# Substitutions in a minibinder against a TraR/DksA family regulator

The target is a TraR/DksA family transcriptional regulator from Sulfurimonas sp.

Target sequence: MQDENLQYFKEKLENLKSEVEGGIASLKERTKPVSPDVSLGRLTRQEAMQEQNMSLENLRQAEIRLKKINSALNRIHNKTFGECIDCGDDIAKERLEIMPENGLCIECASVKR

Starting binder: QPYYERFYRAFRAIYRDKKPEASDAEIADVFERAWERFGNLPLSPQQLFEALEEEMMRVIAAQ

Modelled complex:
């Protein structure tokens, strides 16, 4: 991959990392456990637990995405970015534009699903 | 949908790389059908695009 393209994706991933890290911090603040000593109305307790469960799943997904972003930045440093980690073929640039953190070409991603 | 045009351009480029002879009409038809199936689901943009890609590969493989 040309150096201009690597710098473009490095900056894109660094910006994405900052956004995801900020989102993780916000999600952690909202997913604090509901205290057993706090009296809640029956409807508010049920709503609070549902919101907590959705936020916990969002937090899990954001942390997974952050790991993929950091791995993609490592591949930039190791000069292997843009190569599928399974087969070594080039990853389509249009796929990287949408999901720069993904390390699989469309063929290998399809097999693993 | 804020992602429709952006995703379609990327989808078309990937599709044509896999099937160089595909017409714009074929690609648009596959994309629109996939979008009708997945575009209203509570998916992240990345999950949505992966679902569209999965449908692309399924259709191409069925040929």
């Amino acid at each position: 991959m040309q150096d201009e393209n690597l710098q473009y994706f490095k900056e894109k991933l660094e910006n994405l990392k900052s956004e995801v890290e900020g989102g993780i911090a916000s999600l952690k603040e909202r997913t604090k456990p509901v205290s057993p000593d706090v009296s809640l109305g029956r409807l508010t307790r049920q709503e609070a637990m549902q919101e907590q469960n959705m936020s916990l799943e969002n937090l899990r997904q954001a942390e997974i995405r952050l790991k993929k972003i950091n791995s993609a930045l490592n591949r930039i440093h190791n000069k292997t970015f843009g190569e599928c980690i399974d087969c070594g073929d080039d990853i389509a640039k249009e796929r990287l534009e949408i999901m720069p953190e993904n390390g699989l070409c469309i063929e290998c991603a399809s097999v693993k699903r | 949908q804020p992602y429709y045009e952006r995703f379609y351009r990327a989808f078309r480029a990937i599709y044509r790389d896999k099937k160089p002879e595909a017409s714009d009409a074929e690609i648009a038809d596959v994309f629109e059908r996939a979008w009708e199936r997945f575009g209203n689901l509570p998916l992240s943009p990345q999950q949505l695009f992966e679902a569209l890609e999965e449908e692309m590969m399924r259709v191409i493989a069925a040929q």

All structures and effects on binding described here are computed predictions, not laboratory measurements.

## E50Y/M57W

The double substitution E50Y/M57W is predicted to destabilize the complex greatly. In the starting binder, E50 forms a salt bridge with target R113 and a hydrogen bond with N102, while binder M57 rests on target I106. The mutant cannot be placed reliably; lost charge, added bulk or both may be responsible.

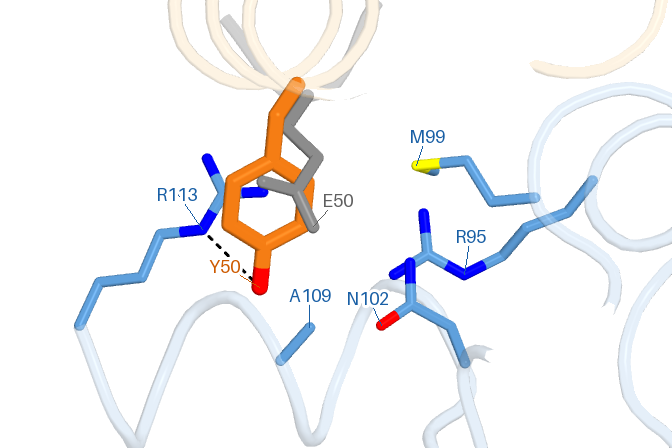
E50Y beside target R95, M99, N102 and R113, with the old side chain gray, the new one orange and target residues blue. Here and below, any dashes link polar atoms that lie close in one sampled model; the text goes by what most predictions agree on, which may be fewer bonds.

## M57T

M57T alone brings a large predicted destabilization, leaving the binding arrangement uncertain. Short, polar threonine probably cannot reproduce methionine's flexible, nonpolar contact with target I106.

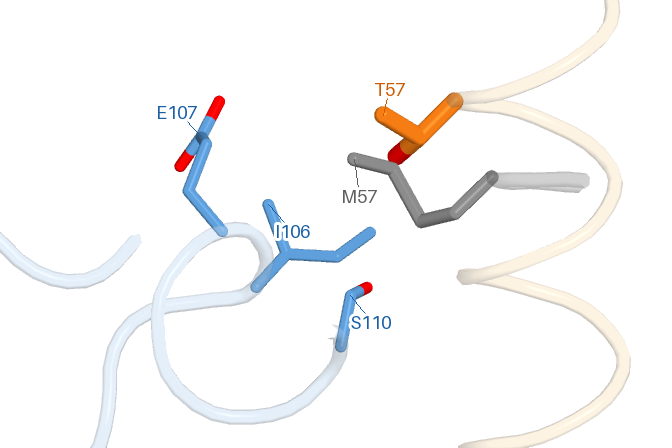
M57T with target I106, E107 and S110.

## K18P

K18P is predicted to destabilize the complex. The salt bridge from the binder's first helix to target E107 disappears, as does packing between binder E54 and target R113. Proline makes no lasting contact and may also distort the helix.

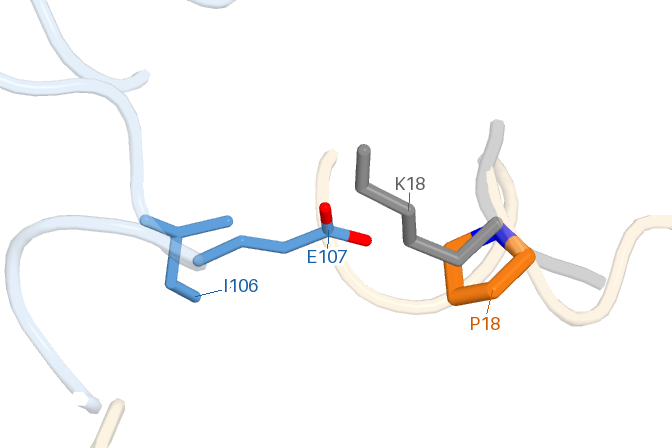
K18P near target I106 and E107.

## Q46E/M57K

With Q46E/M57K, the modelled complex is severely destabilized. Binder Q46 originally lies against target R65 and M99, but the mutant has no dependable placement. A charge at position 57 may suit the target's nonpolar I106 poorly, though either substitution could be at fault.

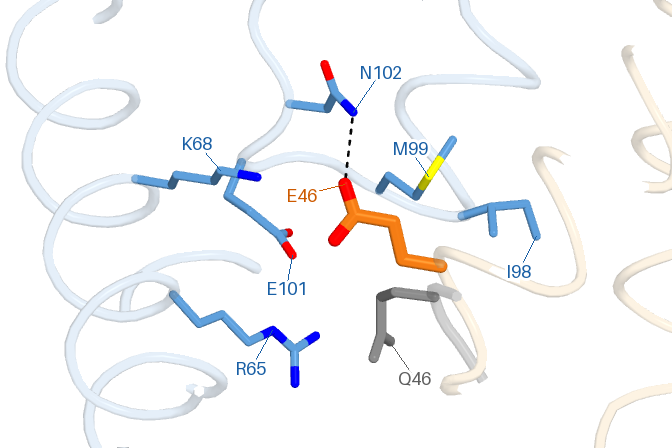
Q46E among target R65, K68, M99 and E101.

## F7Y/Q46S

F7Y/Q46S is expected to destabilize the complex. Binder Y7 preserves the aromatic contact with target I98, while the shorter S46 keeps target M99 but loses R65. That loss is a plausible cause, although tyrosine's hydroxyl could also carry a cost.

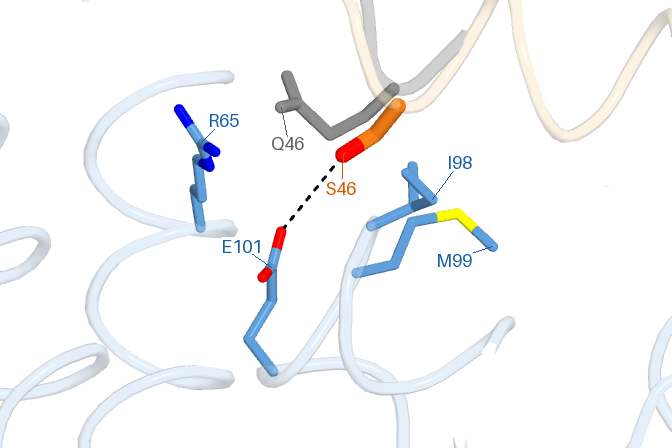
Q46S with target R65, I98, M99 and E101.

## I14L/K18F

The prediction for I14L/K18F is strong destabilization, with no clear binding arrangement. Leucine reshapes a side chain that fits against target E94 and R95, and phenylalanine cannot replace lysine's charge pairing with target E107. Both may contribute.

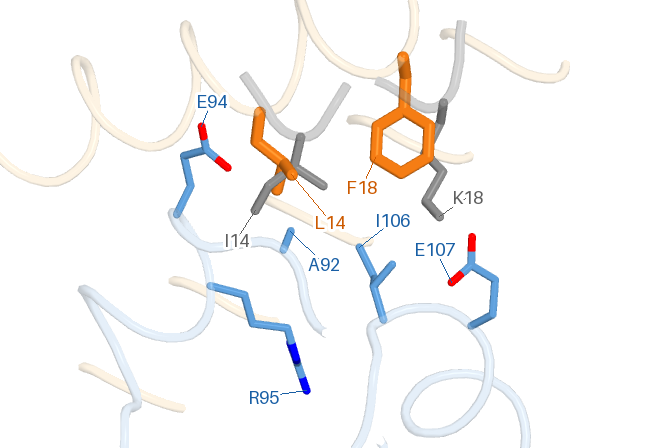
I14L/K18F near target E94, R95, I106 and E107.

## R6K/I14N

R6K/I14N sharply destabilizes the predicted complex, and the mutant's position is uncertain. Binder R6 touches target I98 near the like-charged K12, and lysine retains that charge. Polar asparagine in place of the packed I14 is the more drastic change, but its effect is not isolated.

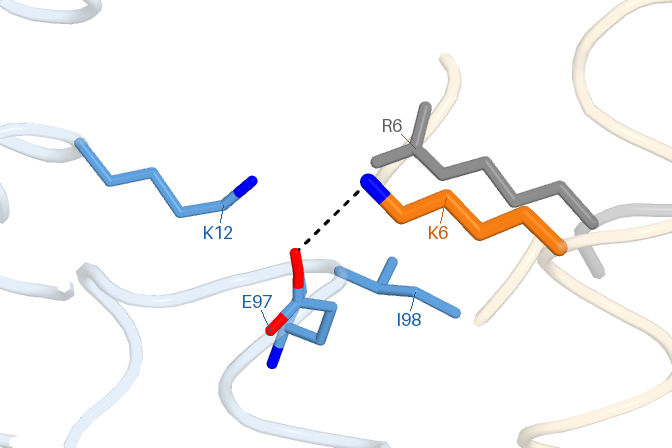
R6K beside target K12, E97 and I98.

## F49N/E54D

Together, F49N and E54D are predicted to destabilize the complex greatly. Binder N49 still meets target I98, though without a broad nonpolar ring. Binder D54 gains a hydrogen bond to target S110 and a salt bridge with R113, but binder E50 loses target M99 and N102, and binder Q46 loses target R65. New polar contacts do not guarantee a net gain.

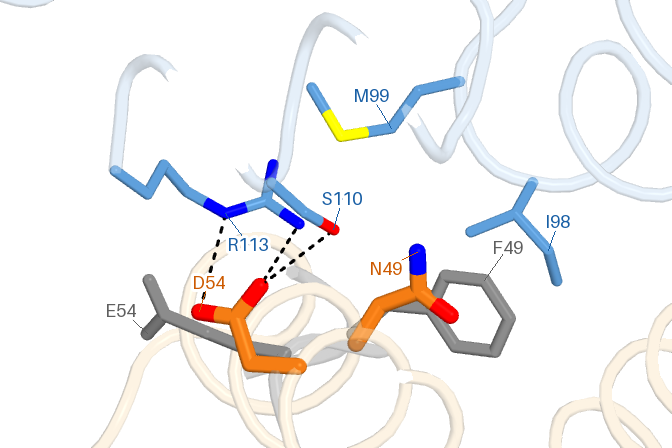
F49N/E54D with target I98, M99, S110 and R113.

## E53Y

A large destabilization is computed for E53Y. Binder E53 bridges the positive charges of target R95 and R113 while touching I106. Bulky, neutral tyrosine cannot form those salt bridges, which may explain why no convincing arrangement emerges.

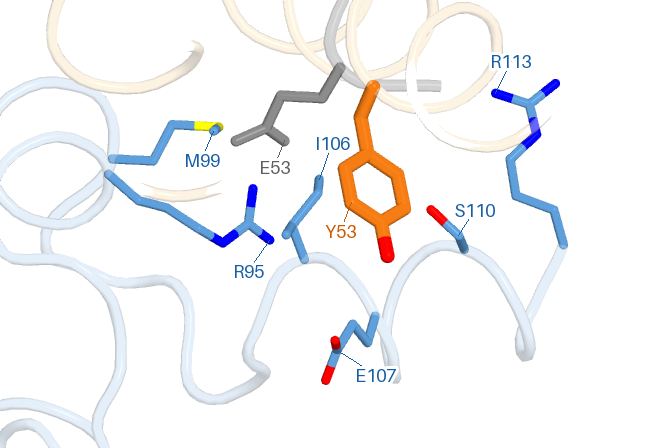
E53Y among target R95, M99, I106 and R113.

## E50P/E53L

E50P/E53L is predicted to destabilize the complex severely, leaving no reliable placement. It removes the glutamates paired with target R113 and puts proline inside the binder's third helix, so both charge pairing and helix shape may suffer. The starting binder remains the current lead.

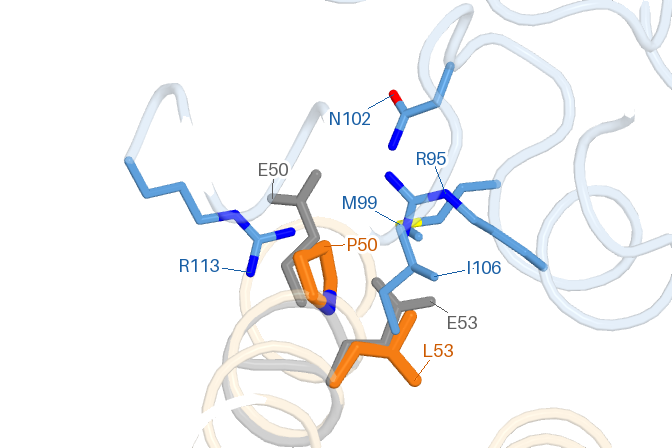
E50P/E53L overlaid on the starting binder's placement, near target R95, N102, I106 and R113.

## D17R

D17R is predicted to stabilize the complex and becomes the current lead. D17, in the binder's first helix, has no persistent target contact. Arginine reaches target A92 and forms a salt bridge with E94, so its length and positive charge appear to extend the interface.

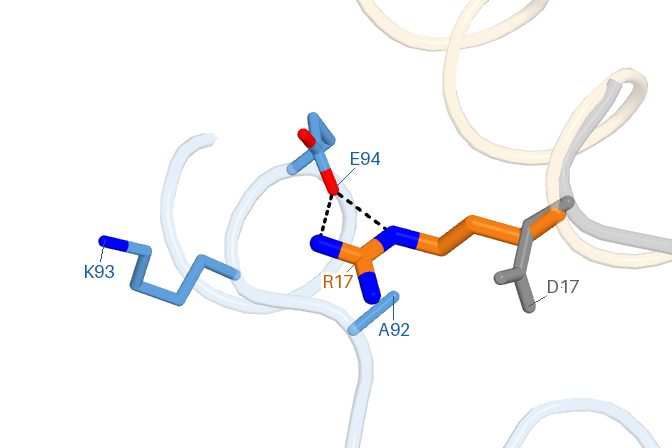
D17R beside target A92, K93 and E94.

## Y3D/E54D

Adding Y3D/E54D further stabilizes the modelled complex, and both substitutions join D17R in the current lead. Binder position 3 has no steady target contact before or after. Binder D54 keeps the salt bridge with target R113 and adds packing against it. R113 also regains a backbone hydrogen bond with binder E50 and a salt bridge with binder E53. The shorter acid may let this cluster fit better, although Y3D could act indirectly.

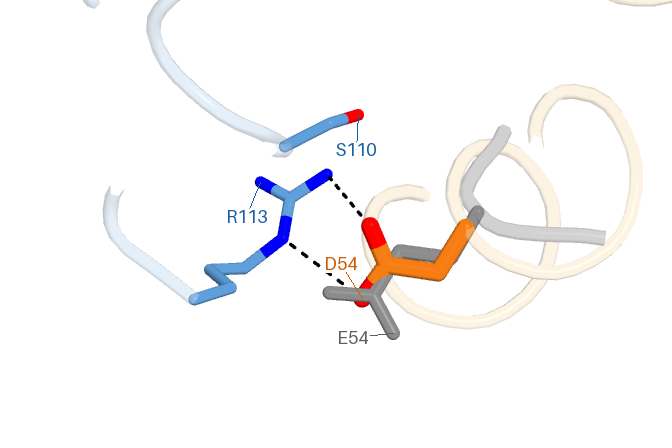
E54D with target S110 and R113.

## R17N

Relative to the current lead, R17N is predicted to destabilize the complex. The short, neutral asparagine loses the contacts with target A92 and E94, supporting the idea that they underlie arginine's benefit.

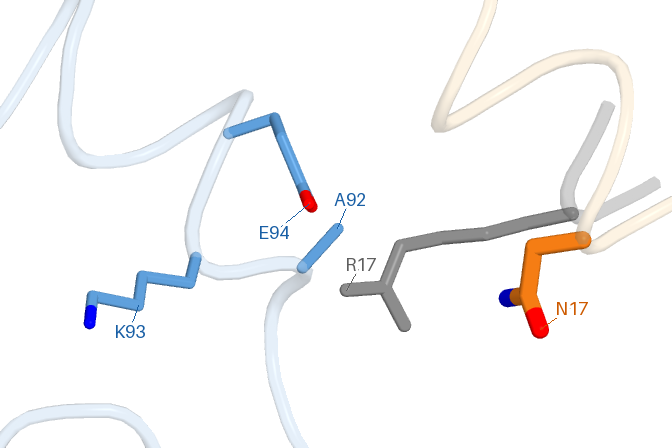
R17N near target A92, K93 and E94.

## K18R

K18R leaves predicted stability essentially unchanged, so the current lead keeps lysine. Arginine preserves the salt bridge with target E107 and adds packing there without evident benefit. Positive charge seems to be what matters.

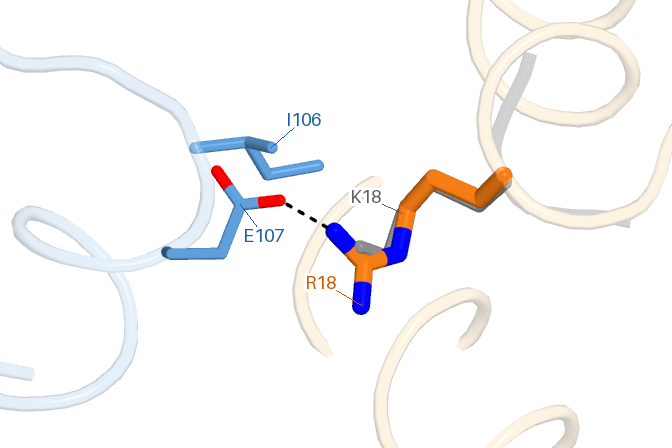
K18R beside target I106 and E107.

## R6P/D54E

R6P/D54E is computed to destabilize the complex greatly. Proline loses the contact with target I98 and may disturb the binder's first helix. Binder E54 only grazes target R113, whose salt bridge with binder E53 disappears. This fits a preference for aspartate at 54, but proline could account for much of the loss.

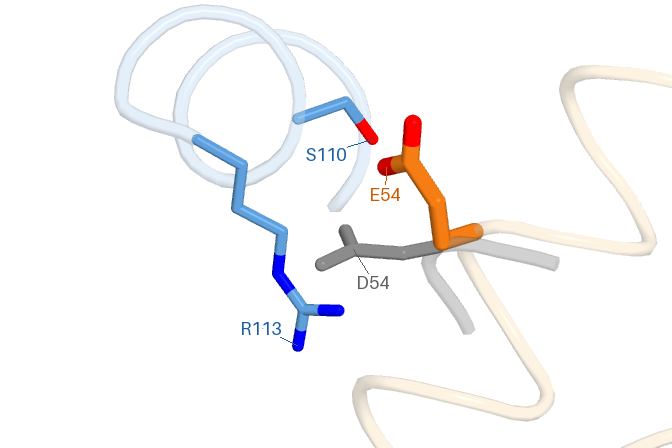
D54E near target S110 and R113.

## A10M

For A10M, a large destabilization is predicted. Methionine keeps alanine's contacts with target E94 and I98 and adds E97. However, binder R6 leaves target I98 and approaches the positive K12, while binder Q46 loses target R65. The larger side chain probably forces a close-fitting surface to shift.

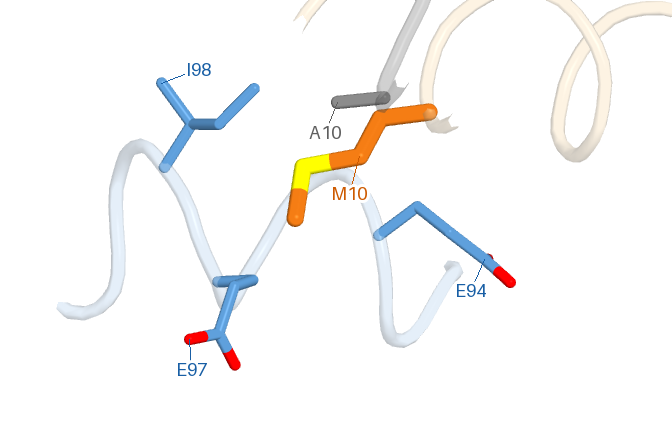
A10M with target E94, E97 and I98.

## F49L

F49L strongly destabilizes the predicted complex. Leucine still touches target I98 and M99 and adds R95, yet binder I14, Q46 and E50 lose packing on target E94, R65 and M99, respectively. The phenylalanine ring may set the spacing that these other contacts need.

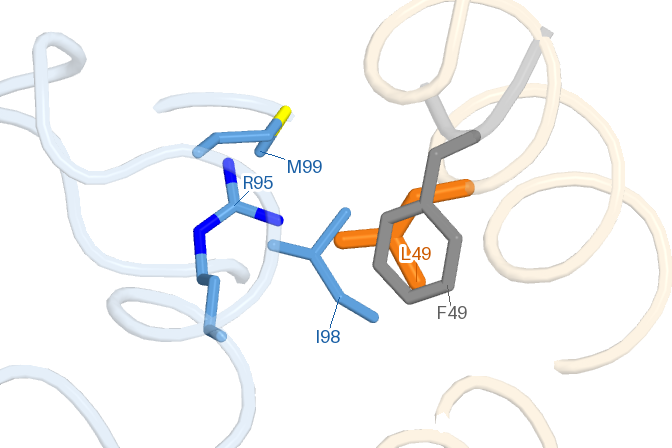
F49L beside target R95, I98 and M99.

## E53K

The charge reversal E53K is predicted to destabilize the complex severely, and the mutant has no trustworthy placement. Lysine presumably turns attraction to target R95 and R113 into repulsion. Like the tyrosine and leucine mutants, it is consistent with a need for negative charge here.

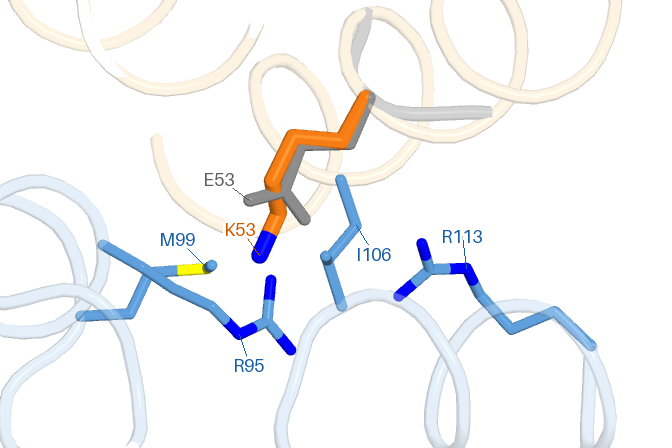
E53K overlaid on the current lead's placement, near target R95, M99, I106 and R113.

## Y3D/D17R/E54D

The best design overall carries Y3D/D17R/E54D. Its interface is confidently modelled, and its complex is predicted to be far more stable than the starting one.

Final binder: QPDYERFYRAFRAIYRRKKPEASDAEIADVFERAWERFGNLPLSPQQLFEALEDEMMRVIAAQ

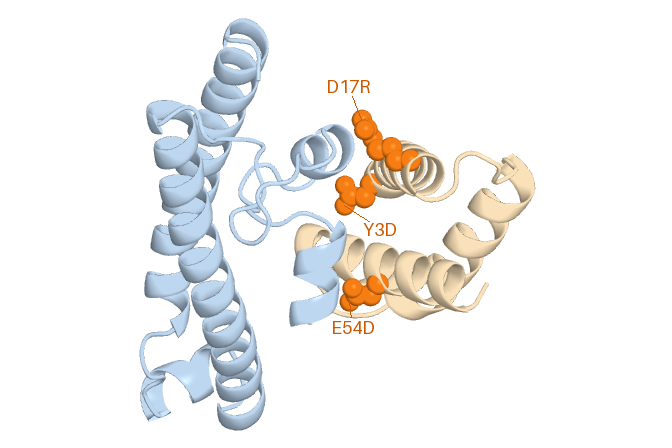
The whole final complex, with the target pale blue, the binder pale orange and the Y3D/D17R/E54D side chains as orange spheres.

## What the target favors

The predictions favor an acidic cluster on the binder's third helix: E50, E53 and D54 surround target R113, with E53 also reaching target R95. Aspartate appears preferable at 54, although it is never tested alone. On the first helix, they favor long, positive side chains, with arginine at 17 facing target E94 and lysine or arginine at 18 facing target E107.

The favored packing appears to depend on shape. Binder R6, F7, the small A10 and the aromatic F49 gather around target I98. Binder I14 lies against target E94 and R95, binder Q46 spans target R65 and M99, and the binder's flexible M57 covers target I106.

The predictions argue against enlarging position 10, shrinking 49, placing a short polar residue at 57, or removing the charges at 17, 18 and 53. Every mutant with a new proline in an interface helix also fares worse. An added contact seems useful only when the surrounding fit survives.